# A nanobody against a viral eIF4E

The target was eukaryotic translation initiation factor 4E (eIF4E) from Virus NIOZ-UU159.

Target sequence: MSSHNYINDVWSLYFHDPYDMNWDAGSYKFITTISSVEDYVNIFKAFEDLWQRGMFFIMREHIMPRWEDENNINGGCLSFKVNKPDCSDKLFEITSMILGETMGTTDVISMNINGLSISPKKNYHIIRIWLKNNDKANKNLYNLRVHPYSVIMYKSHNE

The starting design was a 124-residue nanobody: EVQLVESGGGVVQPGGSLRLSCAASGFTGRILATYWYRQAAGIERELIASINILGKTNYVDSVKGRFTISRDNSENTMYLQMNSLRAEDTGLYYCAALQLNTDKESPSFFSEYWGQGTLVTVSS

Backbone model:
């Protein structure tokens, strides 16, 4: 007898082509929802060779990966660089903590996370953590483990 | 050349059923997801159902429990079983597919392909 190990929320996976200069709502392509540990592990395996090839967004189901969304407009993103060889492992680690609601130092801080994204650059990737409110943007509120020389930046959507 | 061809549309009474088909050919790479969209008059095209590369299905709330997306892997055909049809289900139904481009000369990593649509009319 098998069962699903449901996670606390439902998340939506979107793709945006990094060469598409159009950023309207229709340019974000819905791929799937993620509602269980099994969903997460299976999609991560199926996309293992793809995470580096485009912009991917994992957002709480009702939140579009756009700053204009009502849930995003008063917040911003914590961001940091990840070297190309480390990308898949770091993405898996960060996503596991976000979907598991353990990225925040408290439950309230975890619930301030709207989603995450990964974007390819020439020699590295940028992981962004999308936050609902700017007043909870202090990086010390989050259980982020990055290399000591990595810079974690915060940028409000409205600045 | 990728082609998607919908069929199975028609006129049906409220509470009735229809089964739409989407026959696909010409894919040259991995298909990450396939979709059914609908477009009512005066309204933007709406995603209503999807099935991804892993076989997981997703539906919008307005069709959940009434519509079922499926695919026949051996025939490259996707289906939408529509039950308990309502007047608001009237519209043009499109199938679509998202393919991973493997050609290094392509300007995009993915291409989206669309069918021409099949008309569904639910009228008393």
């Amino acid at each position: 007898m098998s069962s699903h190990n449901y996670i606390n929320d439902v998340w939506s996976l979107y793709f945006h082509d990094p060469y598409d200069m159009n950023w309207d709502a229709g340019s974000y392509k819905f791929i799937t929802t993620i509602s269980s540990v099994e969903d997460y592990v299976n999609i991560f395996k199926a996309f293992e060779d793809l995470w580096q090839r485009g912009m991917f967004f994992i957002m709480r189901e009702h939140i579009m990966p756009r700053w204009e969304d009502e849930n995003n407009i008063n917040g911003g993103c914590l961001s940091f660089k990840v070297n190309k060889p480390d990308c898949s492992d770091k993405l898996f680690e960060i996503t596991s903590m976000i979907l598991g609601e353990t990225m925040g130092t408290t439950d309230v801080i975890s619930m301030n996370i709207n989603g995450l994204s990964i974007s390819p650059k020439k020699n590295y990737h940028i992981i962004r953590i999308w936050l609902k409110n700017n007043d909870k943007a202090n990086k010390n509120l989050y259980n982020l483990r990055v290399h000591p020389y990595s810079v974690i930046m915060y940028k409000s959507h409205n600045e | 050349e990728v082609q998607l061809v919908e069929s199975g549309g028609g006129v049906v009474q409220p509470g009735g059923s229809l089964r739409l088909s989407c026959a696909a050919s010409g894919f040259t790479g991995r298909i990450l997801a396939t979709y059914w969209y609908r477009q009512a008059a005066g309204i933007e095209r709406e995603l209503i159902a999807s099935i991804n590369i892993l076989g997981k299905t997703n539906y919008v709330d307005s069709v959940k429990g009434r519509f079922t997306i499926s695919r026949d892997n051996s025939e490259n055909t996707m289906y939408l079983q529509m039950n308990s049809l309502r007047a608001e289900d009237t519209g043009l139904y499109y199938c679509a597919a998202l393919q991973l481009n493997t050609d290094k000369e392509s300007p995009s990593f993915f291409s989206e392909y669309w069918g021409q649509g099949t008309l569904v009319t639910v009228s008393s």

Residues are numbered sequentially along each chain, not by an antibody scheme. All structures and outcomes were computed, and none was measured experimentally.

The nanobody lay across a target strand running from K29 to I34. Its Y35, L47, N52 and N58 met the strand's F30, T32 and T33, while its E112 and K56 formed salt bridges with target K29 and D39, respectively. Binder L32, L54 and L100 covered a helical surface from target N42 to L50. In CDR3, F109 rested against target P18 and R53, and F110 against target F15.

Each variant was built on, and compared with, the best design so far, called the incumbent.

## N52Q

In CDR2, N52 lay against target T32 and hydrogen-bonded to it. Replacing it with glutamine was predicted to weaken binding. The variant could not be placed reliably on the target. Since glutamine keeps the amide but adds a methylene, the reach of this side chain probably mattered.

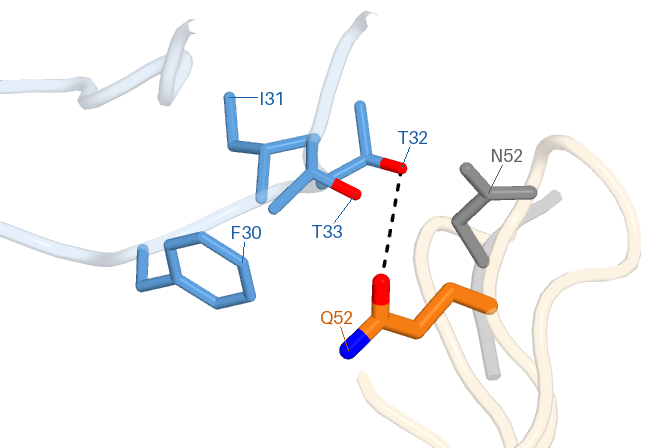
N52Q beside target F30, I31, T32 and T33, with the old side chain gray, the new one orange and target residues blue, as in all close-ups. Only one of the repeated predictions is pictured each time, with dashes for its possible hydrogen bonds; the description keeps to bonds found in a majority of the models.

## S50D

Binder S50, a CDR2 residue that only grazed target F30, became aspartate. The variant ranked lower than the starting design. Its binding geometry was uncertain, but a carboxylate beside an aromatic ring may have lost its water without finding a polar partner.

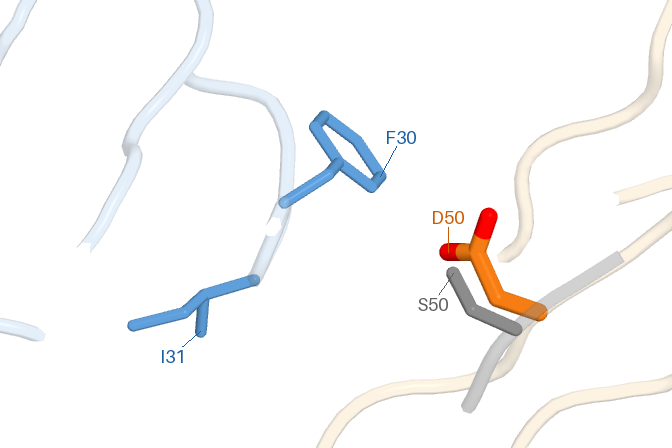
S50D with target F30 and I31.

## L32I, Y35V and N58D

This variant combined L32I and Y35V in CDR1 with N58D in CDR2. Binder L32 had touched target F47, Y35 had hydrogen-bonded to the backbone of target F30, and N58 had contacted target F30 and bonded to T33. The result was a poorer predicted binder, with no dependable model of the complex. Valine cannot supply tyrosine's hydroxyl, though that was only one possible cause among three mutations.

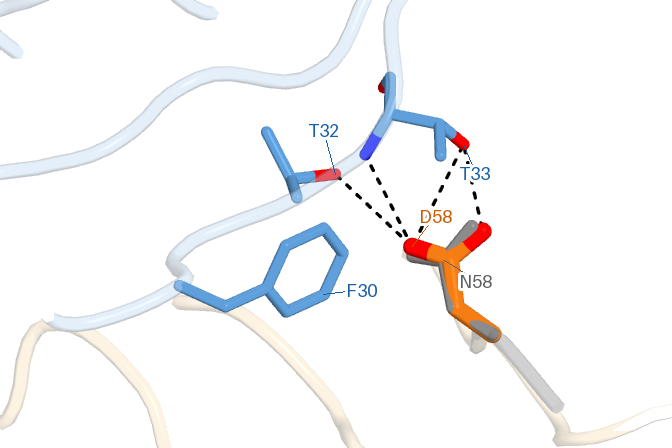
N58D, one of the mutations in this variant, with target F30, T32 and T33.

## K56F

K56 in CDR2 hydrogen-bonded to the side chain and backbone of target T33 and formed a salt bridge with target D39. With phenylalanine there, the nanobody was predicted to bind more weakly. No trustworthy pose emerged, but a hydrocarbon ring could reproduce none of those polar interactions, which plausibly accounted for the loss.

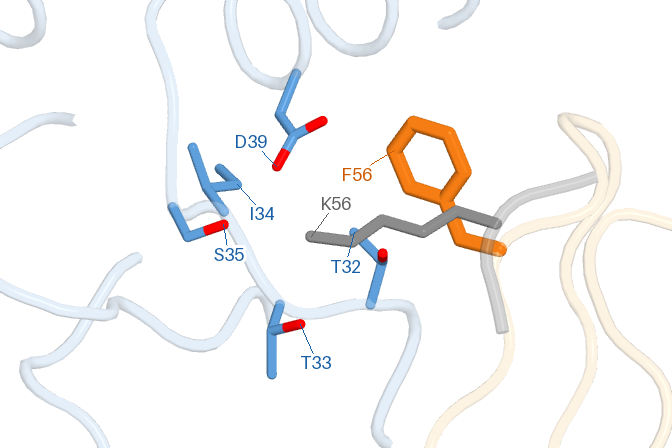
K56F with target T32, T33, I34, S35 and D39.

## N58D

Binder N58, which leaned on target F30 and hydrogen-bonded to T33, was now changed to aspartate alone. This was predicted to strengthen binding greatly, and the variant became the incumbent.

D58 lay against target F30 and T33 and formed hydrogen bonds with the side chains of T32 and T33 and the backbone of T33. Binder K56 gave up its own bond to that backbone. A carboxylate accepts hydrogen bonds through both oxygens, which probably suited this cluster of hydroxyl and backbone donors. In hindsight, the earlier triple variant had likely suffered from one or both of its CDR1 mutations.

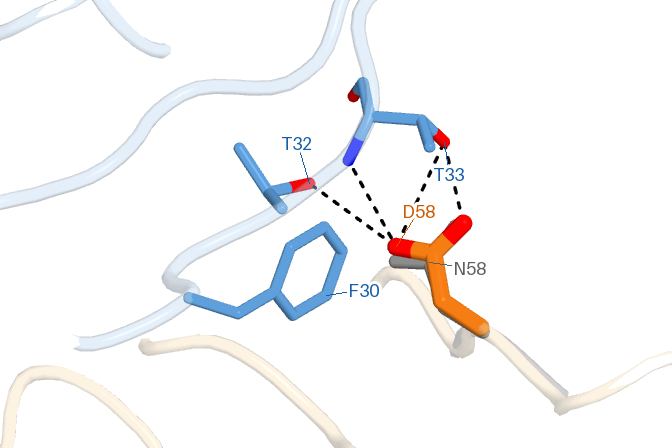
N58D with target F30, T32 and T33.

## Y35W, S50W and K56F

Y35W, S50W and K56F introduced aromatic side chains together. In the incumbent, Y35 bonded to the backbone of target F30, S50 touched that same residue, and K56 engaged target T33 and D39. The variant ranked far lower, and its contacts could not be assigned with confidence. K56F had already been unfavorable alone, and the tryptophans may also have crowded the strand.

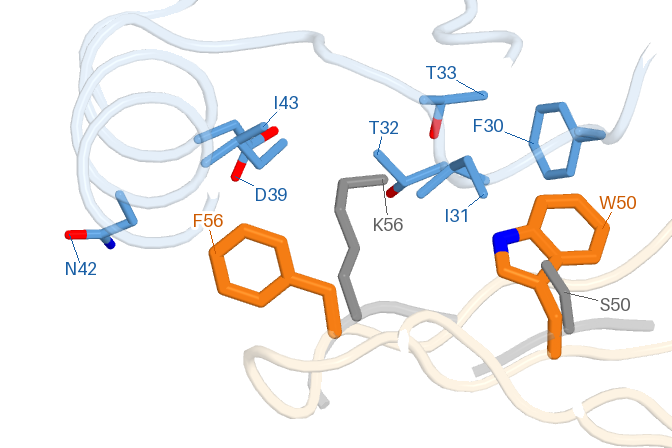
K56F and S50W with target F30, I31, T32, T33, D39, N42 and I43.

## N52T

Threonine replaced binder N52, the hydrogen-bonding partner of target T32. Predicted binding became much weaker, and the model settled on no reliable arrangement. Threonine is polar but shorter and branched near the backbone. Taken with N52Q, the result suggested that polarity was insufficient without asparagine's geometry.

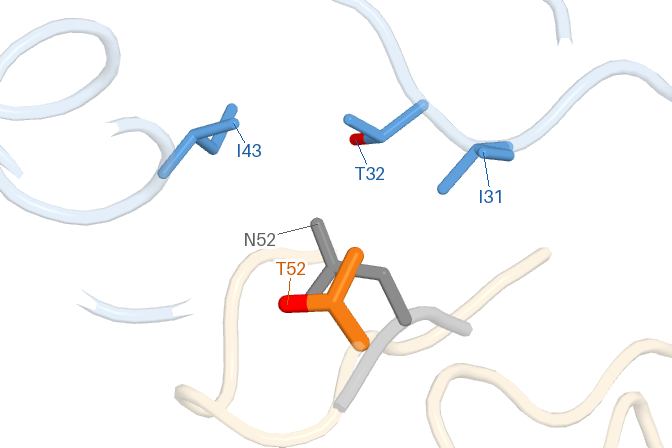
N52T with target I31, T32 and I43.

## S50W

Binder S50, in contact with target F30, was next mutated to tryptophan on its own. This gave a far poorer predicted binder whose placement was uncertain. The indole may have been too large for the space beside the strand. Whatever the mechanism, this mutation needed neither Y35W nor K56F to cause a large drop.

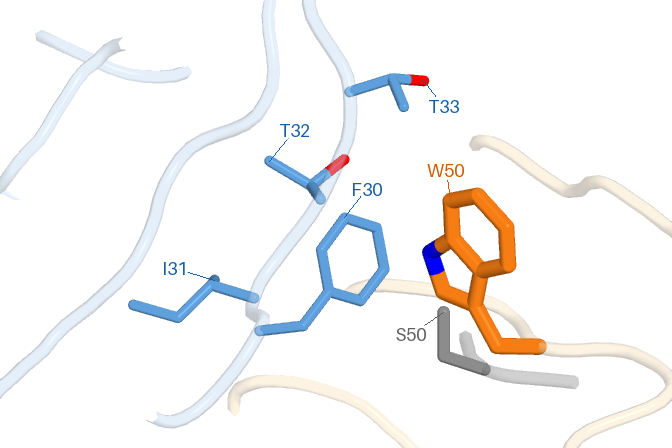
S50W with target F30, I31, T32 and T33.

## F109D

F109 in CDR3, which rested against the target loop residues P18, Y19 and R53, became aspartate. The variant was predicted to bind more tightly and took over as incumbent, carrying N58D with it.

D109 kept the contact with target R53 and added a salt bridge, a likely source of the gain. The interface also shifted elsewhere. Binder P107 reached target Y19, L98 reached target F15, and K56 recovered its bond to the target T33 backbone. Binder L32 and N52 lost their close packing against target F47 and T32, respectively.

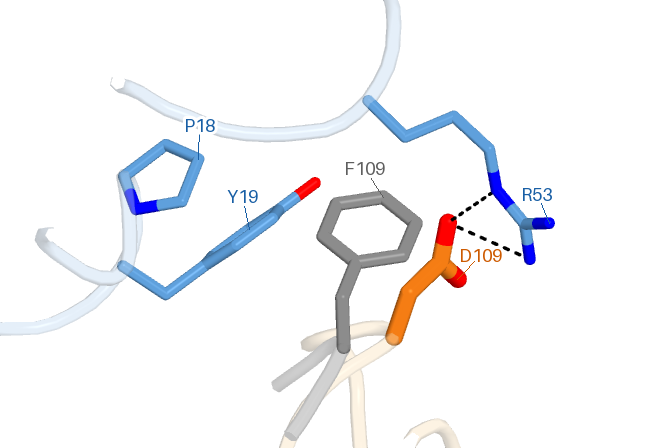
F109D with target P18, Y19 and R53.

## L32Y, L54F and D109P

L32Y, L54F and D109P changed one residue in each CDR. Binder L32 had touched target L50, L54 had covered target N42, I43 and A46, and D109 had paired with target R53. The combination ranked higher and became the incumbent, retaining N58D.

Y32 spread over target A46, F47 and L50 and hydrogen-bonded to the A46 backbone. F54 covered the same residues as leucine had, while P109 met target F15 and R53 without a salt bridge. Binder Y35 and Y37 gained contacts with target K29, and N52 again lay against target T32. The losses included binder R30's salt bridge to target D49 and binder S108's hydrogen bond to target D17. Fuller coverage of the largely nonpolar helical surface may have outweighed them, but no single mutation could be credited.

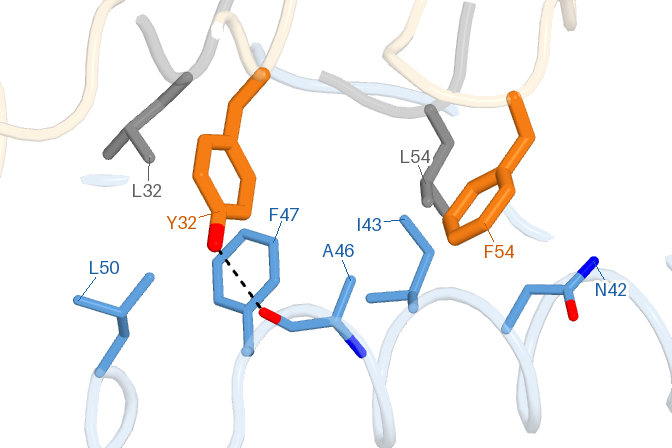
L54F and L32Y with target N42, I43, A46, F47 and L50.

## F54E, D58W and E112Y

F54E, D58W and E112Y replaced the binder's ring over target N42, I43 and A46, its carboxylate at target T33, and its partner for target K29. Predicted binding was essentially unchanged, and the incumbent stayed.

E54 touched only target N42, W58 lay against target F30 and T33 without hydrogen bonds, and Y112 made no lasting contact. Binder Y32 moved toward target I31 and T32, and binder Y35 bonded to the I31 backbone. These additions and tryptophan's broad surface may have offset the losses, although the contacts did not fully explain the even result.

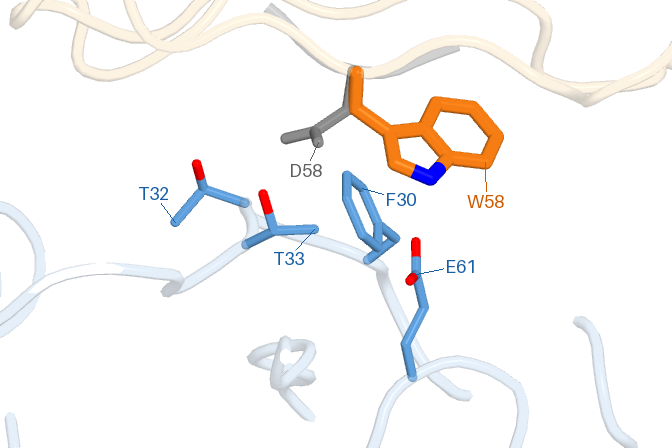
D58W with target F30, T32, T33 and E61.

## T102P

T102 in CDR3 had no persistent contact with the target. Its proline variant ranked about level with the incumbent and was not adopted. P102 also stayed clear of the target, so the loop apparently tolerated a stiffer backbone here without profiting from it.

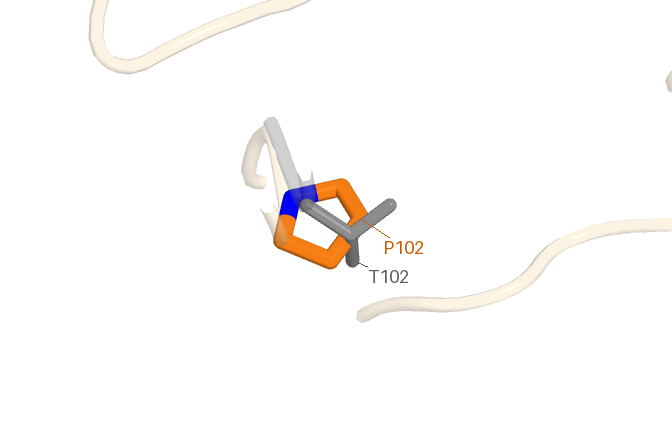
T102P, with no target residue near enough to be drawn.

## L98Q, P107W and P109S

L98Q, P107W and P109S all fell in CDR3. L98 had contacted target K29 and I31, P107 target Y19, and P109 target F15 and R53. Together the mutations were predicted to weaken binding severely, leaving no credible pose. Removing both prolines may have loosened the loop while glutamine put a polar group at a nonpolar contact, but these effects could not be separated.

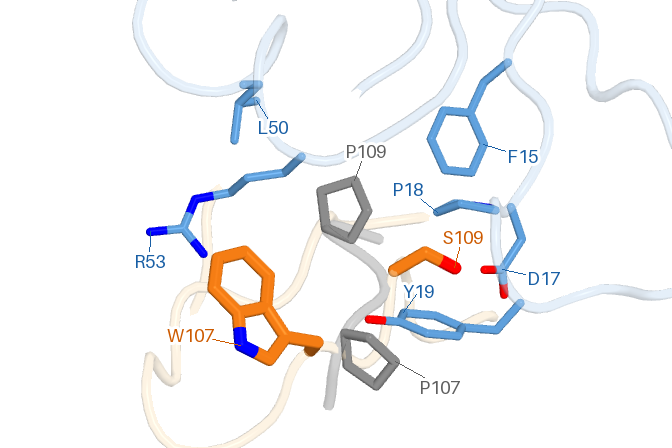
P107W and P109S with target F15, D17, P18, Y19, L50 and R53.

## N52I

Binder N52, still hydrogen-bonded to target T32, was exchanged for isoleucine. The variant was predicted to bind more weakly. I52 fitted against target I31 and T32 but could not make the hydrogen bond. Binder D58 gained a bond to target T32, whereas K56 lost one to target S35. As with glutamine and threonine, the likeliest deficit was a well-placed amide.

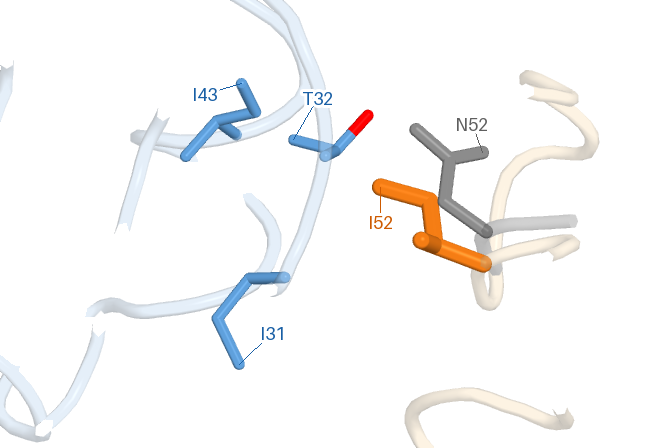
N52I with target I31, T32 and I43.

## A33V

A33 in CDR1, which just brushed target I31, was enlarged to valine. The ranking hardly moved, and alanine was kept. V33 made fuller contact with I31, but binder L98 lost its contact there and Y35 drew away from target K29. The mutation seemed to trade one set of contacts for another.

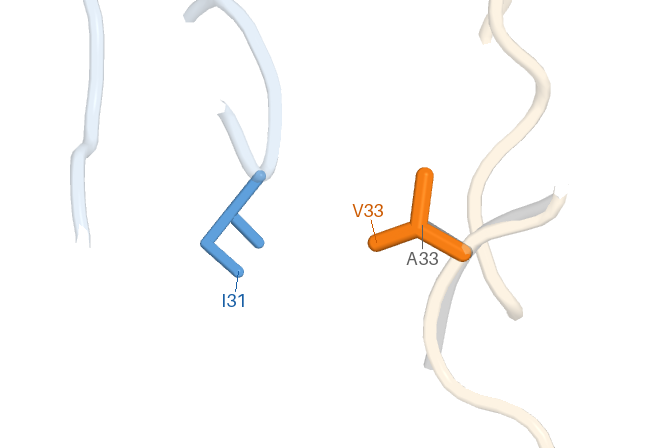
A33V with target I31.

## P109S

Binder P109, lying against target F15 and R53, became serine as a single mutation. This variant ranked lower. S109 hydrogen-bonded to the backbone of target R53, and the backbone of binder N101 also bonded to that arginine, but proline's nonpolar contacts were gone. The new bonds apparently did not repay the loss of the ring's packing or rigidity.

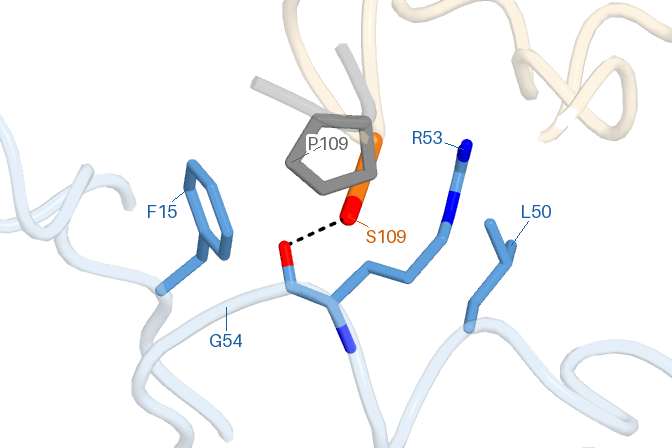
P109S with target F15, L50, R53 and G54.

## S50Y, N52I and L100N

S50Y, N52I and L100N altered the binder's slight contact with target F30, its hydrogen bond to target T32 and its contact with target L50. The outcome was a poorer predicted binder.

Y50 lay against target F30 and T32 and hydrogen-bonded to T32 and T33, so a large ring could be accommodated here, at least in this combination. However, binder Y35 shifted from target K29 and F30 toward I31, I52 touched target T32 without bonding, and N100 scarcely reached target L50. Because N52I was unfavorable alone, the value of the tyrosine remained open.

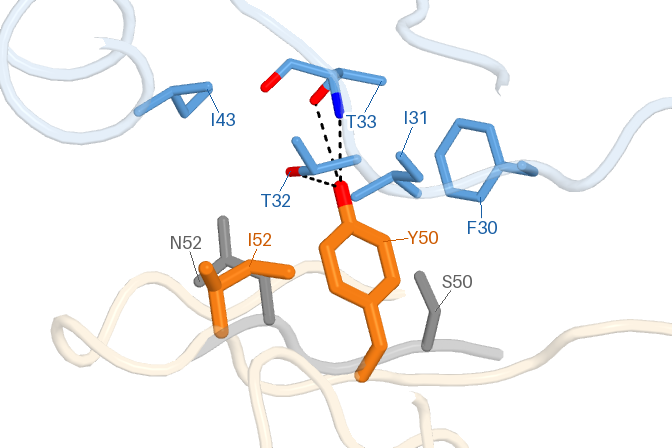
S50Y and N52I with target F30, I31, T32, T33 and I43.

## F110M

F110 in CDR3 sat among target F15, F47, L50 and F56. Methionine left predicted binding about the same and was not carried forward. M110 kept target F15, F47 and F56 and exchanged L50 for I31, while binder Y32 lost its bond to the target A46 backbone. A flexible nonpolar chain seemed to fill this site about as well as a ring.

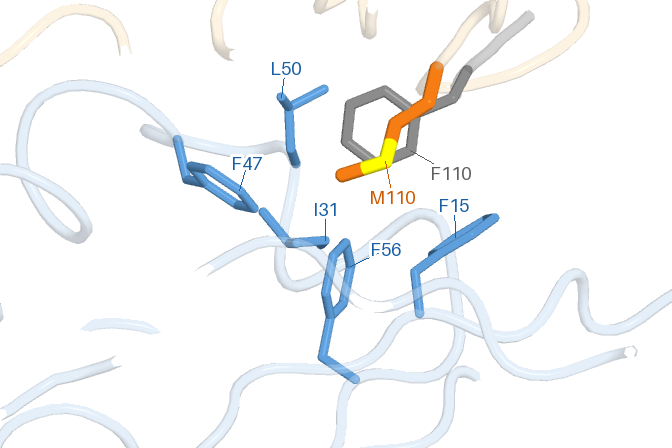
F110M with target F15, I31, F47, L50 and F56.

## The final design and what the target favors

The best design overall carried L32Y, L54F, N58D and F109P: EVQLVESGGGVVQPGGSLRLSCAASGFTGRIYATYWYRQAAGIERELIASINIFGKTDYVDSVKGRFTISRDNSENTMYLQMNSLRAEDTGLYYCAALQLNTDKESPSPFSEYWGQGTLVTVSS

It ranked far higher than the starting design, and its interface was modelled with confidence.

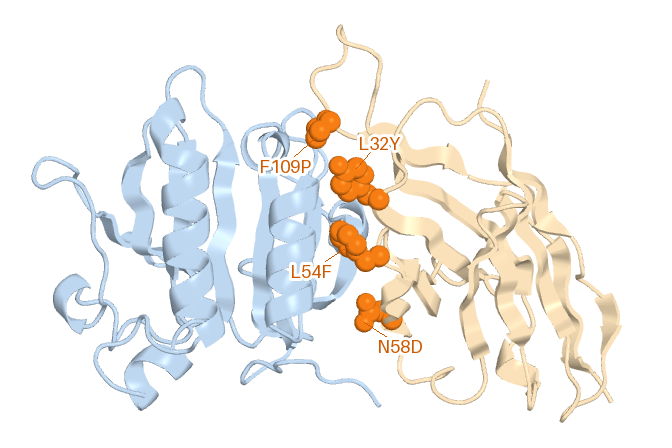
The whole final complex, with the target pale blue, the binder pale orange and side chains that differ from the start as orange spheres.

Along the target's strand, the predictions favored precisely placed polar groups. Aspartate at binder position 58, facing target T33, gave the largest predicted gain from one mutation. Asparagine at 52 outranked every replacement tried opposite target T32, and lysine at 56 suited target T33 and D39 better than phenylalanine did.

On the helical surface and the neighboring hydrophobic patch, the predictions favored nonpolar coverage. Binder Y32 and F54 provided it, although they were introduced only together with P109, and position 110 accepted phenylalanine or methionine. Near target R53, position 109 did well with either a salt-bridging aspartate or, in that combination, a close-fitting proline.

The predictions argued against aspartate or tryptophan in place of binder S50, serine at 109, and the combined replacement of L98 and the prolines at 107 and 109. They offered nothing for stiffening position 102 or enlarging position 33, where a new contact came at the expense of existing ones.